# Variants of a minibinder against a deazaflavin-dependent oxidoreductase

The starting design was a 71-residue, three-helix minibinder modelled against a largely helical surface of a nitroreductase family deazaflavin-dependent oxidoreductase from Actinomycetes.

Target sequence: MNEPIGLRILRRRMLVRAPIAFYRLGLGFLFGRRMLLLEHAGRRTGRVRRAVLEVTDRPGPGRYVVVSGFGDRAQWFRNVTAEPRVRISVGTRRSAPATAHRVPRDRAAALFADYPRRHPRAWARLEPTVRAACGLGPGEPLAPHVPVVELVLDPR

Starting design: REAAKRFIISVAEKLRKAKEEGDEEGMKEIRKEGKELVEKAVPDSPELIILKEFLLASVEVFYVFFKDKAP

Structure prediction before any mutation:
């Protein structure tokens, strides 16, 4: 017997929204440095928007690389392009000021190329979404086409 | 609210430890037991359905998160 459609929708919404709720409740530390909460200005409304993003690389202290290819990527990516001053919660840092930097295409290709080897199960789930978002067919190289953002904690 | 936070922390820490030890069967047990505890502790009622589904989702979120984490 299948679940009622209303219950399936509720469960799906809870799975998507639960990570944001964890950060708002002060439980974000449970994700360590593999996830972060991004707080950013909505480009149309100016209101604070929130997204939980996977960290794909950490090039140095206070530097967190995320890629544009997750479900809501167009919104958060466009918003930080318009206003790069943001706040992030990551590890033990909560709502810390940070600056978003678009990574130059050459460096982005190098940083992104290693992700499938480091996280093969996550990549298998993510790859079709990234290809669709970039308009790429099967087999076309992804790395040159995927926008990459580096989030850098502002100096104290 | 505090009981829910303690439950979430407990499940997440158990899953983290089981993953670090390479105990995949233990992770499945923690997931199952966590969901069973929520089913027993939170009645099926219109007033509590949102809380119940949030706690069930929390178990699932951390199971998937730690299952995908490299050791």
């Amino acid at each position: 017997m299948n679940e009622p459609i209303g219950l399936r929708i509720l469960r799906r919404r809870m799975l998507v929204r639960a990570p944001i709720a964890f950060y708002r409740l002060g439980l974000g530390f449970l994700f360590g440095r593999r996830m972060l909460l991004l707080e950013h200005a909505g480009r149309r409304t100016g209101r604070v928007r929130r997204a939980v993003l996977e960290v794909t690389d950490r090039p140095g202290p206070g530097r967190y690389v995320v890629v544009s290819g997750f479900g809501d990527r167009a919104q958060w990516f466009r918003n930080v392009t318009a206003e790069p001053r943001v706040r992030i919660s990551v590890g033990t840092r909560r709502s810390a000021p940070a600056t978003a930097h678009r990574v130059p295409r050459d460096r982005a290709a190098a940083l992104f190329a290693d992700y499938p080897r480091r996280h093969p199960r996550a990549w298998a789930r993510l790859e079709p979404t990234v290809r669709a978002a970039c308009g790429l067919g099967p087999g076309e190289p992804l790395a040159p086409h995927v926008p990459v953002v580096e989030l850098v904690l502002d100096p104290r | 609210r505090e009981a829910a936070k303690r439950f979430i922390i407990s499940v997440a820490e158990k899953l983290r430890k089981a993953k670090e030890e390479g105990d995949e069967e233990g992770m499945k047990e923690i997931r199952k037991e966590g969901k069973e505890l929520v089913e027993k502790a939170v009645p099926d009622s219109p007033e509590l359905i949102i809380l119940k589904e949030f706690l069930l989702a929390s178990v699932e979120v951390f199971y998937v998160f730690f299952k995908d984490k490299a050791p």

Binder helix 3 supplied most of the interface, laying F54, V61, F62 and F65 along a hydrophobic stretch that included target M14, F22, F31 and M35. Binder E53 formed a salt bridge with target R11, and helix 1 covered target L27 and L30.

Structures and effects on binding were all computed rather than measured, each outcome reflecting a structure prediction model's assessment of the interface. Every trial was built on and compared with the parent sequence, the best design up to that point.

## Trial 1: R1→M + R16→M + S58→L

Binder R1 grazed target L25, binder R16 had no stable contact, and binder S58 rested against target F22. The variant came out far behind in the prediction, with no reliable binding pose. Leucine may have crowded target F22, although the replacements were not tested separately.

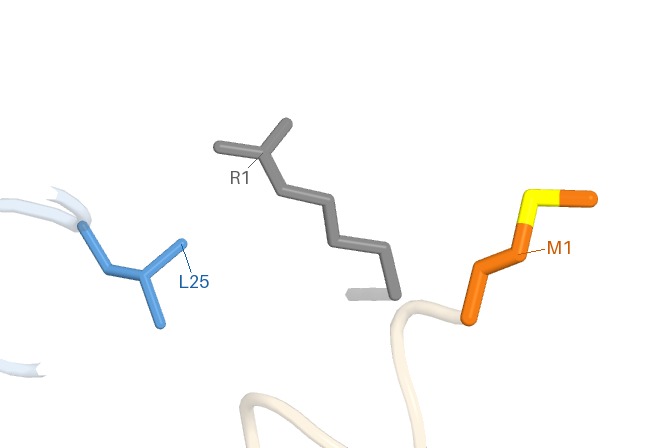
R1→M near target L25, overlaid on the parent's pose, with the old side chain gray, the new one orange and target residues blue. Here and below, any dashes link polar atoms that lie close in one sampled model; the discussion ignores those that don't recur across predictions.

## Trial 2: S58→W + A70→E

Binder S58 touched target F22, whereas loop residue A70 had no consistent partner. The pair was predicted to be severely damaging, and the binder could not be placed confidently. A bulky indole plausibly needed more room than serine's site offered.

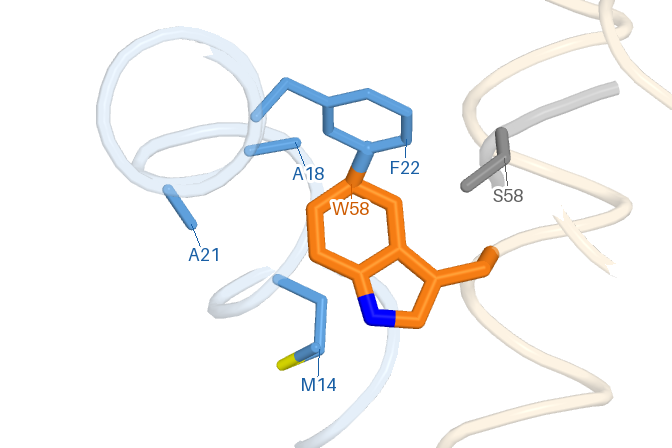
S58→W with target M14, A18, A21 and F22.

## Trial 3: V59→F + K69→F

In helix 3, V59 made no lasting target contact, and K69 lay against target R34. Introducing both phenylalanines was computed to be unfavorable. No dependable pose emerged, so contacts could not explain the result.

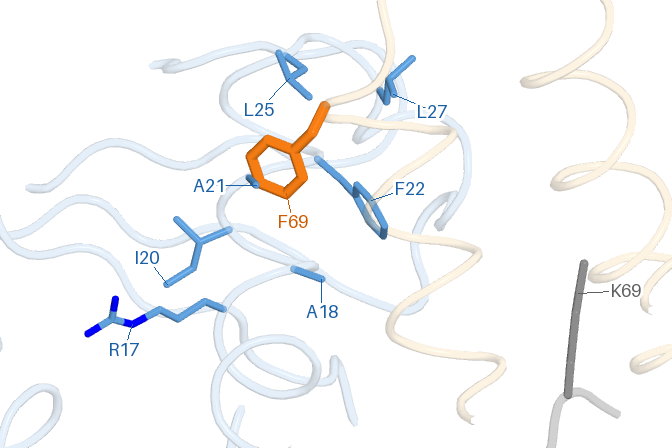
K69→F, overlaid on the parent's pose, with target A18, A21, F22 and L25.

## Trial 4: I8→L + F65→L

Binder I8 contacted target F22 and L27, while binder F65 sat against target F31, R34 and M35. These replacements were expected to hurt greatly, and the binding mode became uncertain. Both preserved hydrophobicity, suggesting that shape mattered at one or both sites.

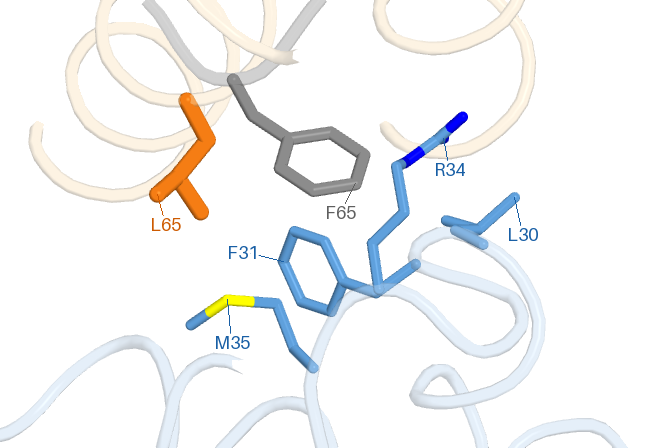
F65→L with target L30, F31, R34 and M35.

## Trial 5: F62→Y + K69→F

Binder F62 lay among target F22, L30 and F31, and binder K69 touched target R34. The variant came out ahead in the prediction and became the parent sequence.

Binder Y62 kept the ring's contacts and added a hydrogen bond to the backbone of target L27. Binder F69 nestled among target R34, E54, A122, R125 and L126, its backbone hydrogen-bonding to that R34. Elsewhere, binder E24 gained a salt bridge with target R121 and binder V64 reached target R125, while binder I8 left target F22. The broader footprint probably helped, though neither replacement was isolated. Because K69→F also appeared in trial 3, V59→F was the likelier liability there.

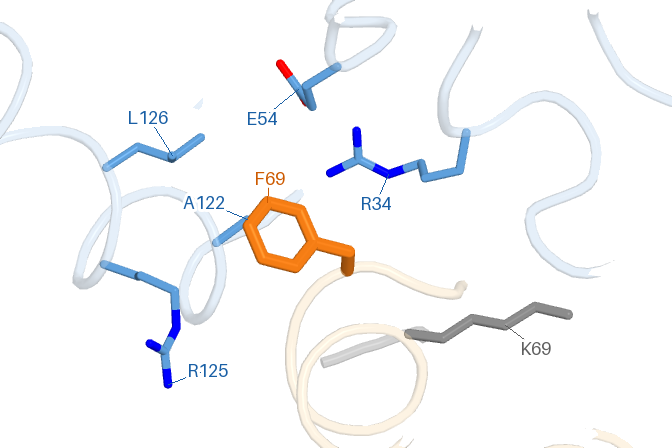
K69→F with target R34, E54, A122, R125 and L126.

## Trial 6: A12→I + Y62→M + F65→E

Binder A12 touched target L30, and the rings of binder Y62 and F65 shared target F31. This combination was computed to be highly unfavorable and yielded no trustworthy pose. Removing both rings and placing a carboxylate beside nonpolar side chains likely disrupted the central packing.

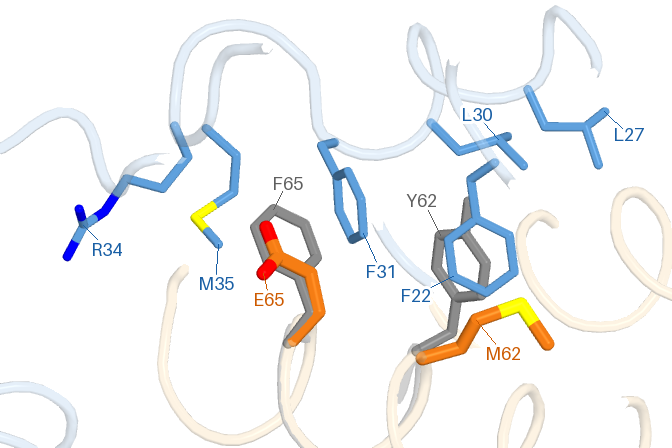
Y62→M + F65→E, overlaid on the parent's pose, with target F22, L30, F31, R34 and M35.

## Trial 7: F54→I + D68→S

Binder F54 covered target M14, A18, A21, F22 and L25. Binder D68 touched target R121, shared a backbone hydrogen bond with target A122 and formed a salt bridge with target R125. The prediction put the variant far behind, without a settled pose. Lost aromatic surface, the lost ion pair or both could have been responsible.

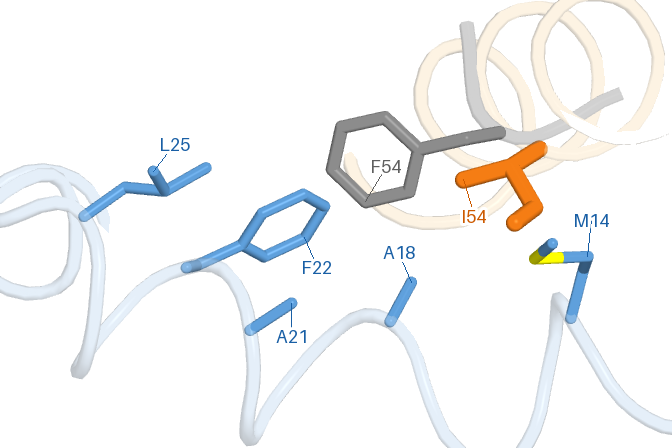
F54→I, overlaid on the parent's pose, with target M14, A18, A21, F22 and L25.

## Trial 8: I8→D + F65→K

Binder I8 leaned on target L27, and binder F65 on target F31, R34 and M35. Charging both positions was predicted to be very damaging, and placement was unreliable. The likely costs were burying charges against hydrophobic surface and bringing lysine near target R34.

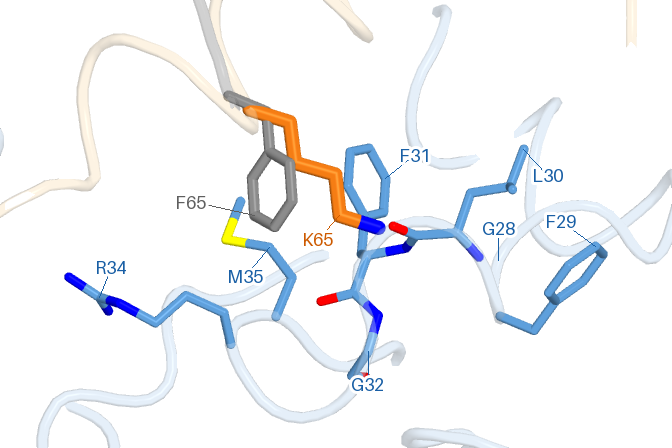
F65→K, overlaid on the parent's pose, with target L30, F31, R34 and M35.

## Trial 9: E24→R + F65→W

E24, in binder helix 2, paired with target R121, while binder F65 occupied the patch around target F31. The replacements were expected to hurt substantially, and no convincing pose was found. Charge reversal may have repelled target R121, and tryptophan may have fitted poorly.

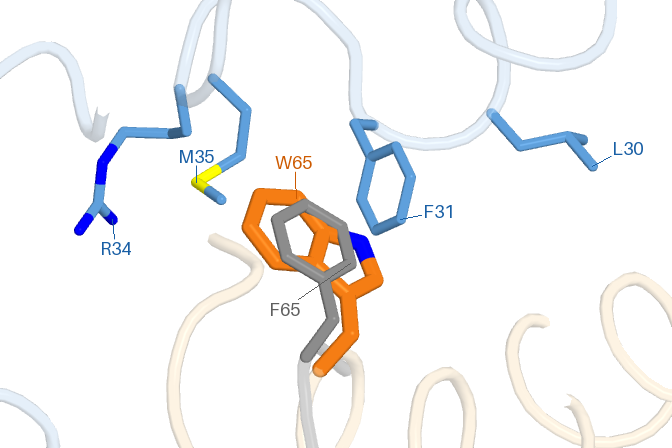
F65→W with target L30, F31, R34 and M35.

## Trial 10: R1→M + I50→E

In this parent sequence, binder R1 had no persistent contact, and binder I50 touched target M14. The pair was predicted to be advantageous and was carried forward.

Binder M1 now lay against target L25. Binder E50 retained contact with target M14, although binder F54 lost it. Methionine plausibly extended the hydrophobic interface, while glutamate could still pack through its methylene groups. Their separate contributions remained unresolved.

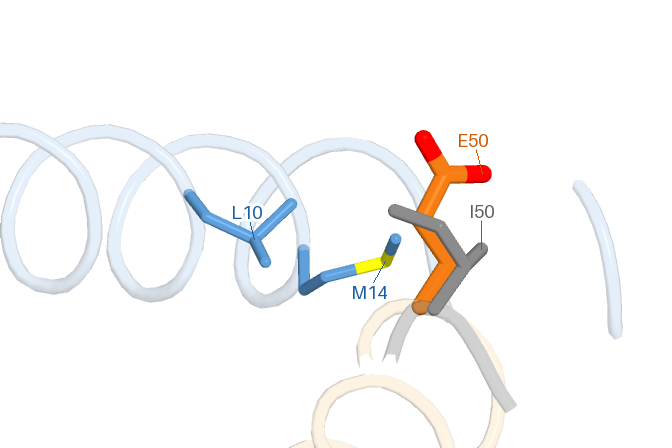
I50→E with target L10 and M14.

## Trial 11: S58→E + F65→V

Binder S58 adjoined target F22, and binder F65 spanned target F31, R34 and M35. The result was computed to be strongly unfavorable, with the binder's position left in doubt. A larger, charged residue probably suited position 58 poorly, and valine lacked phenylalanine's reach.

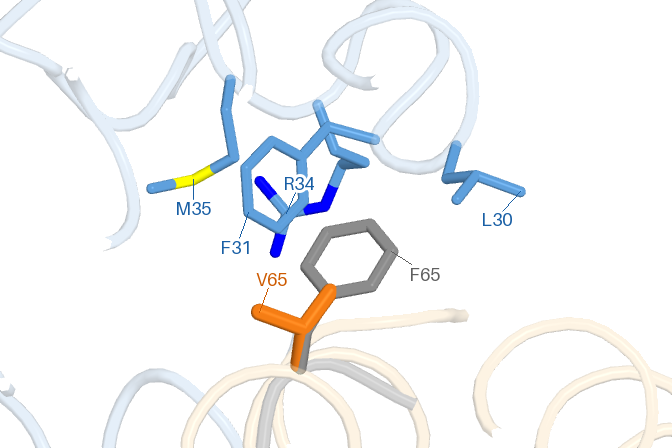
F65→V, overlaid on the parent's pose, with target L30, F31, R34 and M35.

## Trial 12: E50→F + F65→W

Binder E50 contacted target M14, while binder F65 met target F31, R34 and M35. This variant fell far behind in the prediction.

Binder F50 added target L10 and binder W65 kept the same partners, but binder F69 lost its packing against target R34 and E54. The indole may have displaced this ring one helical turn away, although an effect of E50→F could not be excluded.

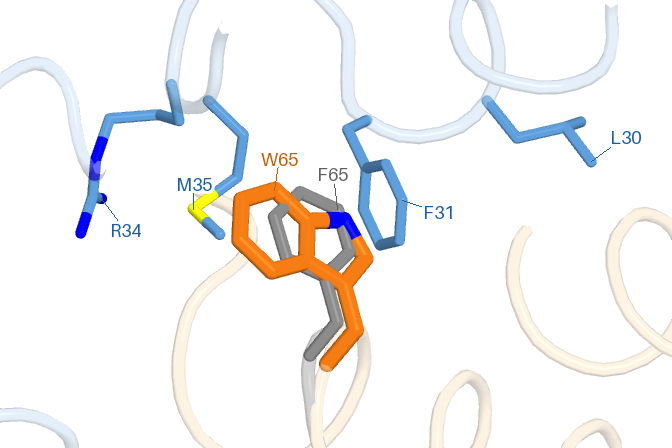
F65→W with target L30, F31, R34 and M35.

## Trial 13: V64→E + F69→L

Binder V64 touched target R125, and binder F69 bridged target R34, E54, A122, R125 and L126. Replacing both was predicted to be highly damaging.

Binder E64 formed no stable contact despite the nearby arginine, and binder L69 retained only target R34. Binder D68 also lost its backbone hydrogen bond with target A122. Leucine seemed too small to hold this end of the helix in place, and losing valine's packing may have contributed.

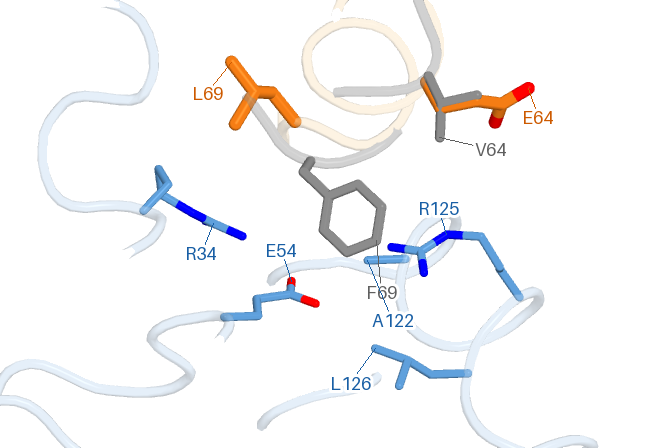
V64→E + F69→L with target R34, E54, A122, R125 and L126.

## Trial 14: S58→F + V64→Y

Binder S58 and V64 rested on target F22 and R125, respectively. Aromatic rings at both sites were expected to hurt considerably.

Each kept its partner, and binder Y62 gained a hydrogen bond to the backbone of target L30. However, binder M1, E60 and Y62 lost contact with target L25, L15 and F22, respectively, suggesting that the added bulk shifted the binder.

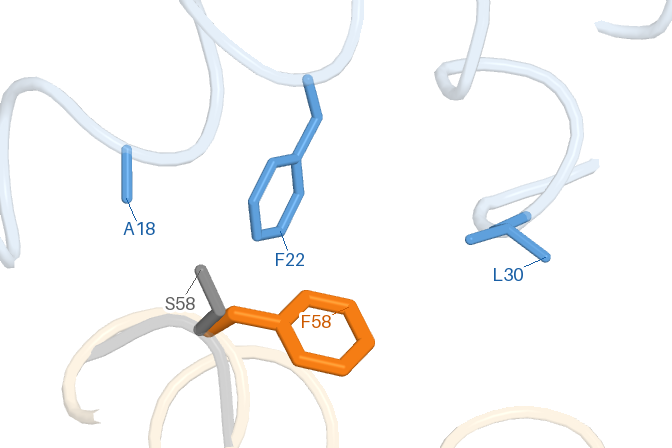
S58→F with target A18, F22 and L30.

## Trial 15: Y62→L + K67→L + D68→F

Binder Y62 contacted target F22, L30, F31 and the L27 backbone. Binder K67 hydrogen-bonded through its backbone to target R121 but held a positive charge near target R121 and R125, both of which formed salt bridges with binder D68. The combination was computed to be strongly favorable and became the parent sequence.

Binder L62 touched only target F22, which binder I8 also regained, and binder L67 merely brushed target R121. Binder F68 lay against both arginines and preserved the backbone hydrogen bond with target A122. Relief of repulsion and aromatic packing against arginine plausibly outweighed the lost polar contacts, but no single replacement could be credited.

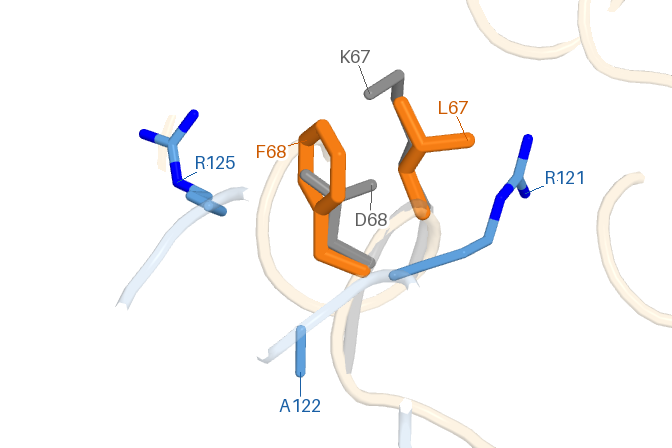
K67→L + D68→F with target R121, A122 and R125.

## Trial 16: E29→V + F54→D

E29, in binder helix 2, had no regular partner, whereas binder F54 covered target A18, A21, F22 and L25. The variant came out far behind in the prediction. Binder V29 made no stable contact either, and binder D54 touched only target M14, pointing to lost aromatic packing as the likelier cause.

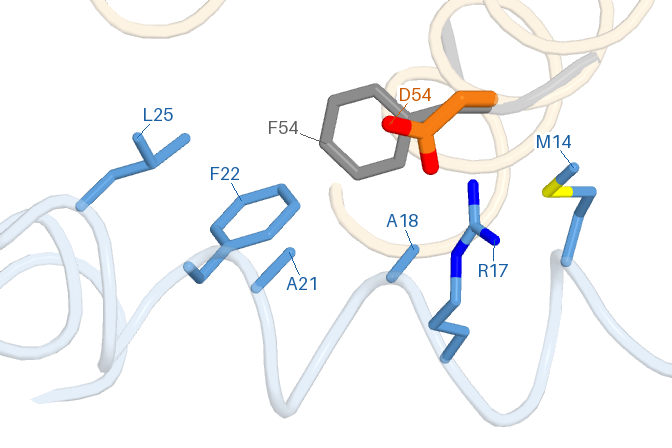
F54→D with target M14, A18, A21, F22 and L25.

## Final design and target preferences

The best design came from trial 15 and was far ahead of the start in the prediction, with a confidently modelled interface. It carried R1→M + I50→E + F62→L + K67→L + D68→F + K69→F.

Final sequence: MEAAKRFIISVAEKLRKAKEEGDEEGMKEIRKEGKELVEKAVPDSPELIELKEFLLASVEVLYVFFLFFAP

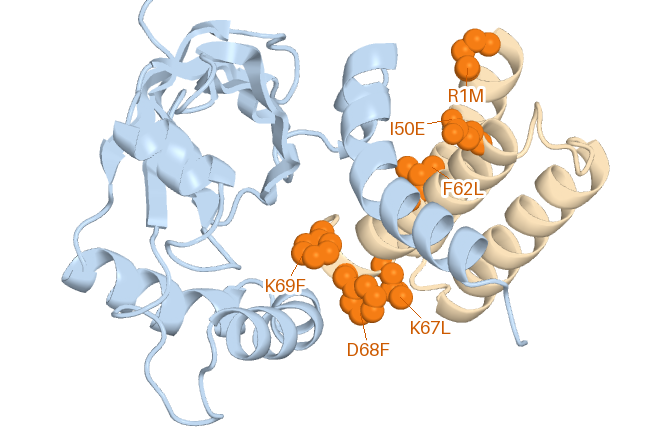
The final complex, with the target pale blue, the binder pale orange and side chains that differ from the start as orange spheres.

Because replacements were always combined, preferences at individual positions were inferred. The predictions favored a hydrophobic face on binder helix 3, with phenylalanine at 54 against target A18, A21, F22 and L25, at 65 against target F31, R34 and M35, and at 69 between target R34 and L126. Near target R121 and R125, they favored binder V64, an uncharged residue at 67 and an aromatic one at 68.

The best design also kept nonpolar I8, I9 and A12 on helix 1, a small serine at 58, and salt bridges from binder E24 and E53 to target R121 and R11. Binder position 62 accommodated phenylalanine, tyrosine or leucine. The predictions disfavored variants that enlarged binder residue 58, charged 8, 54 or 65, shrank 54 or 69, or exchanged F65 even for leucine or tryptophan.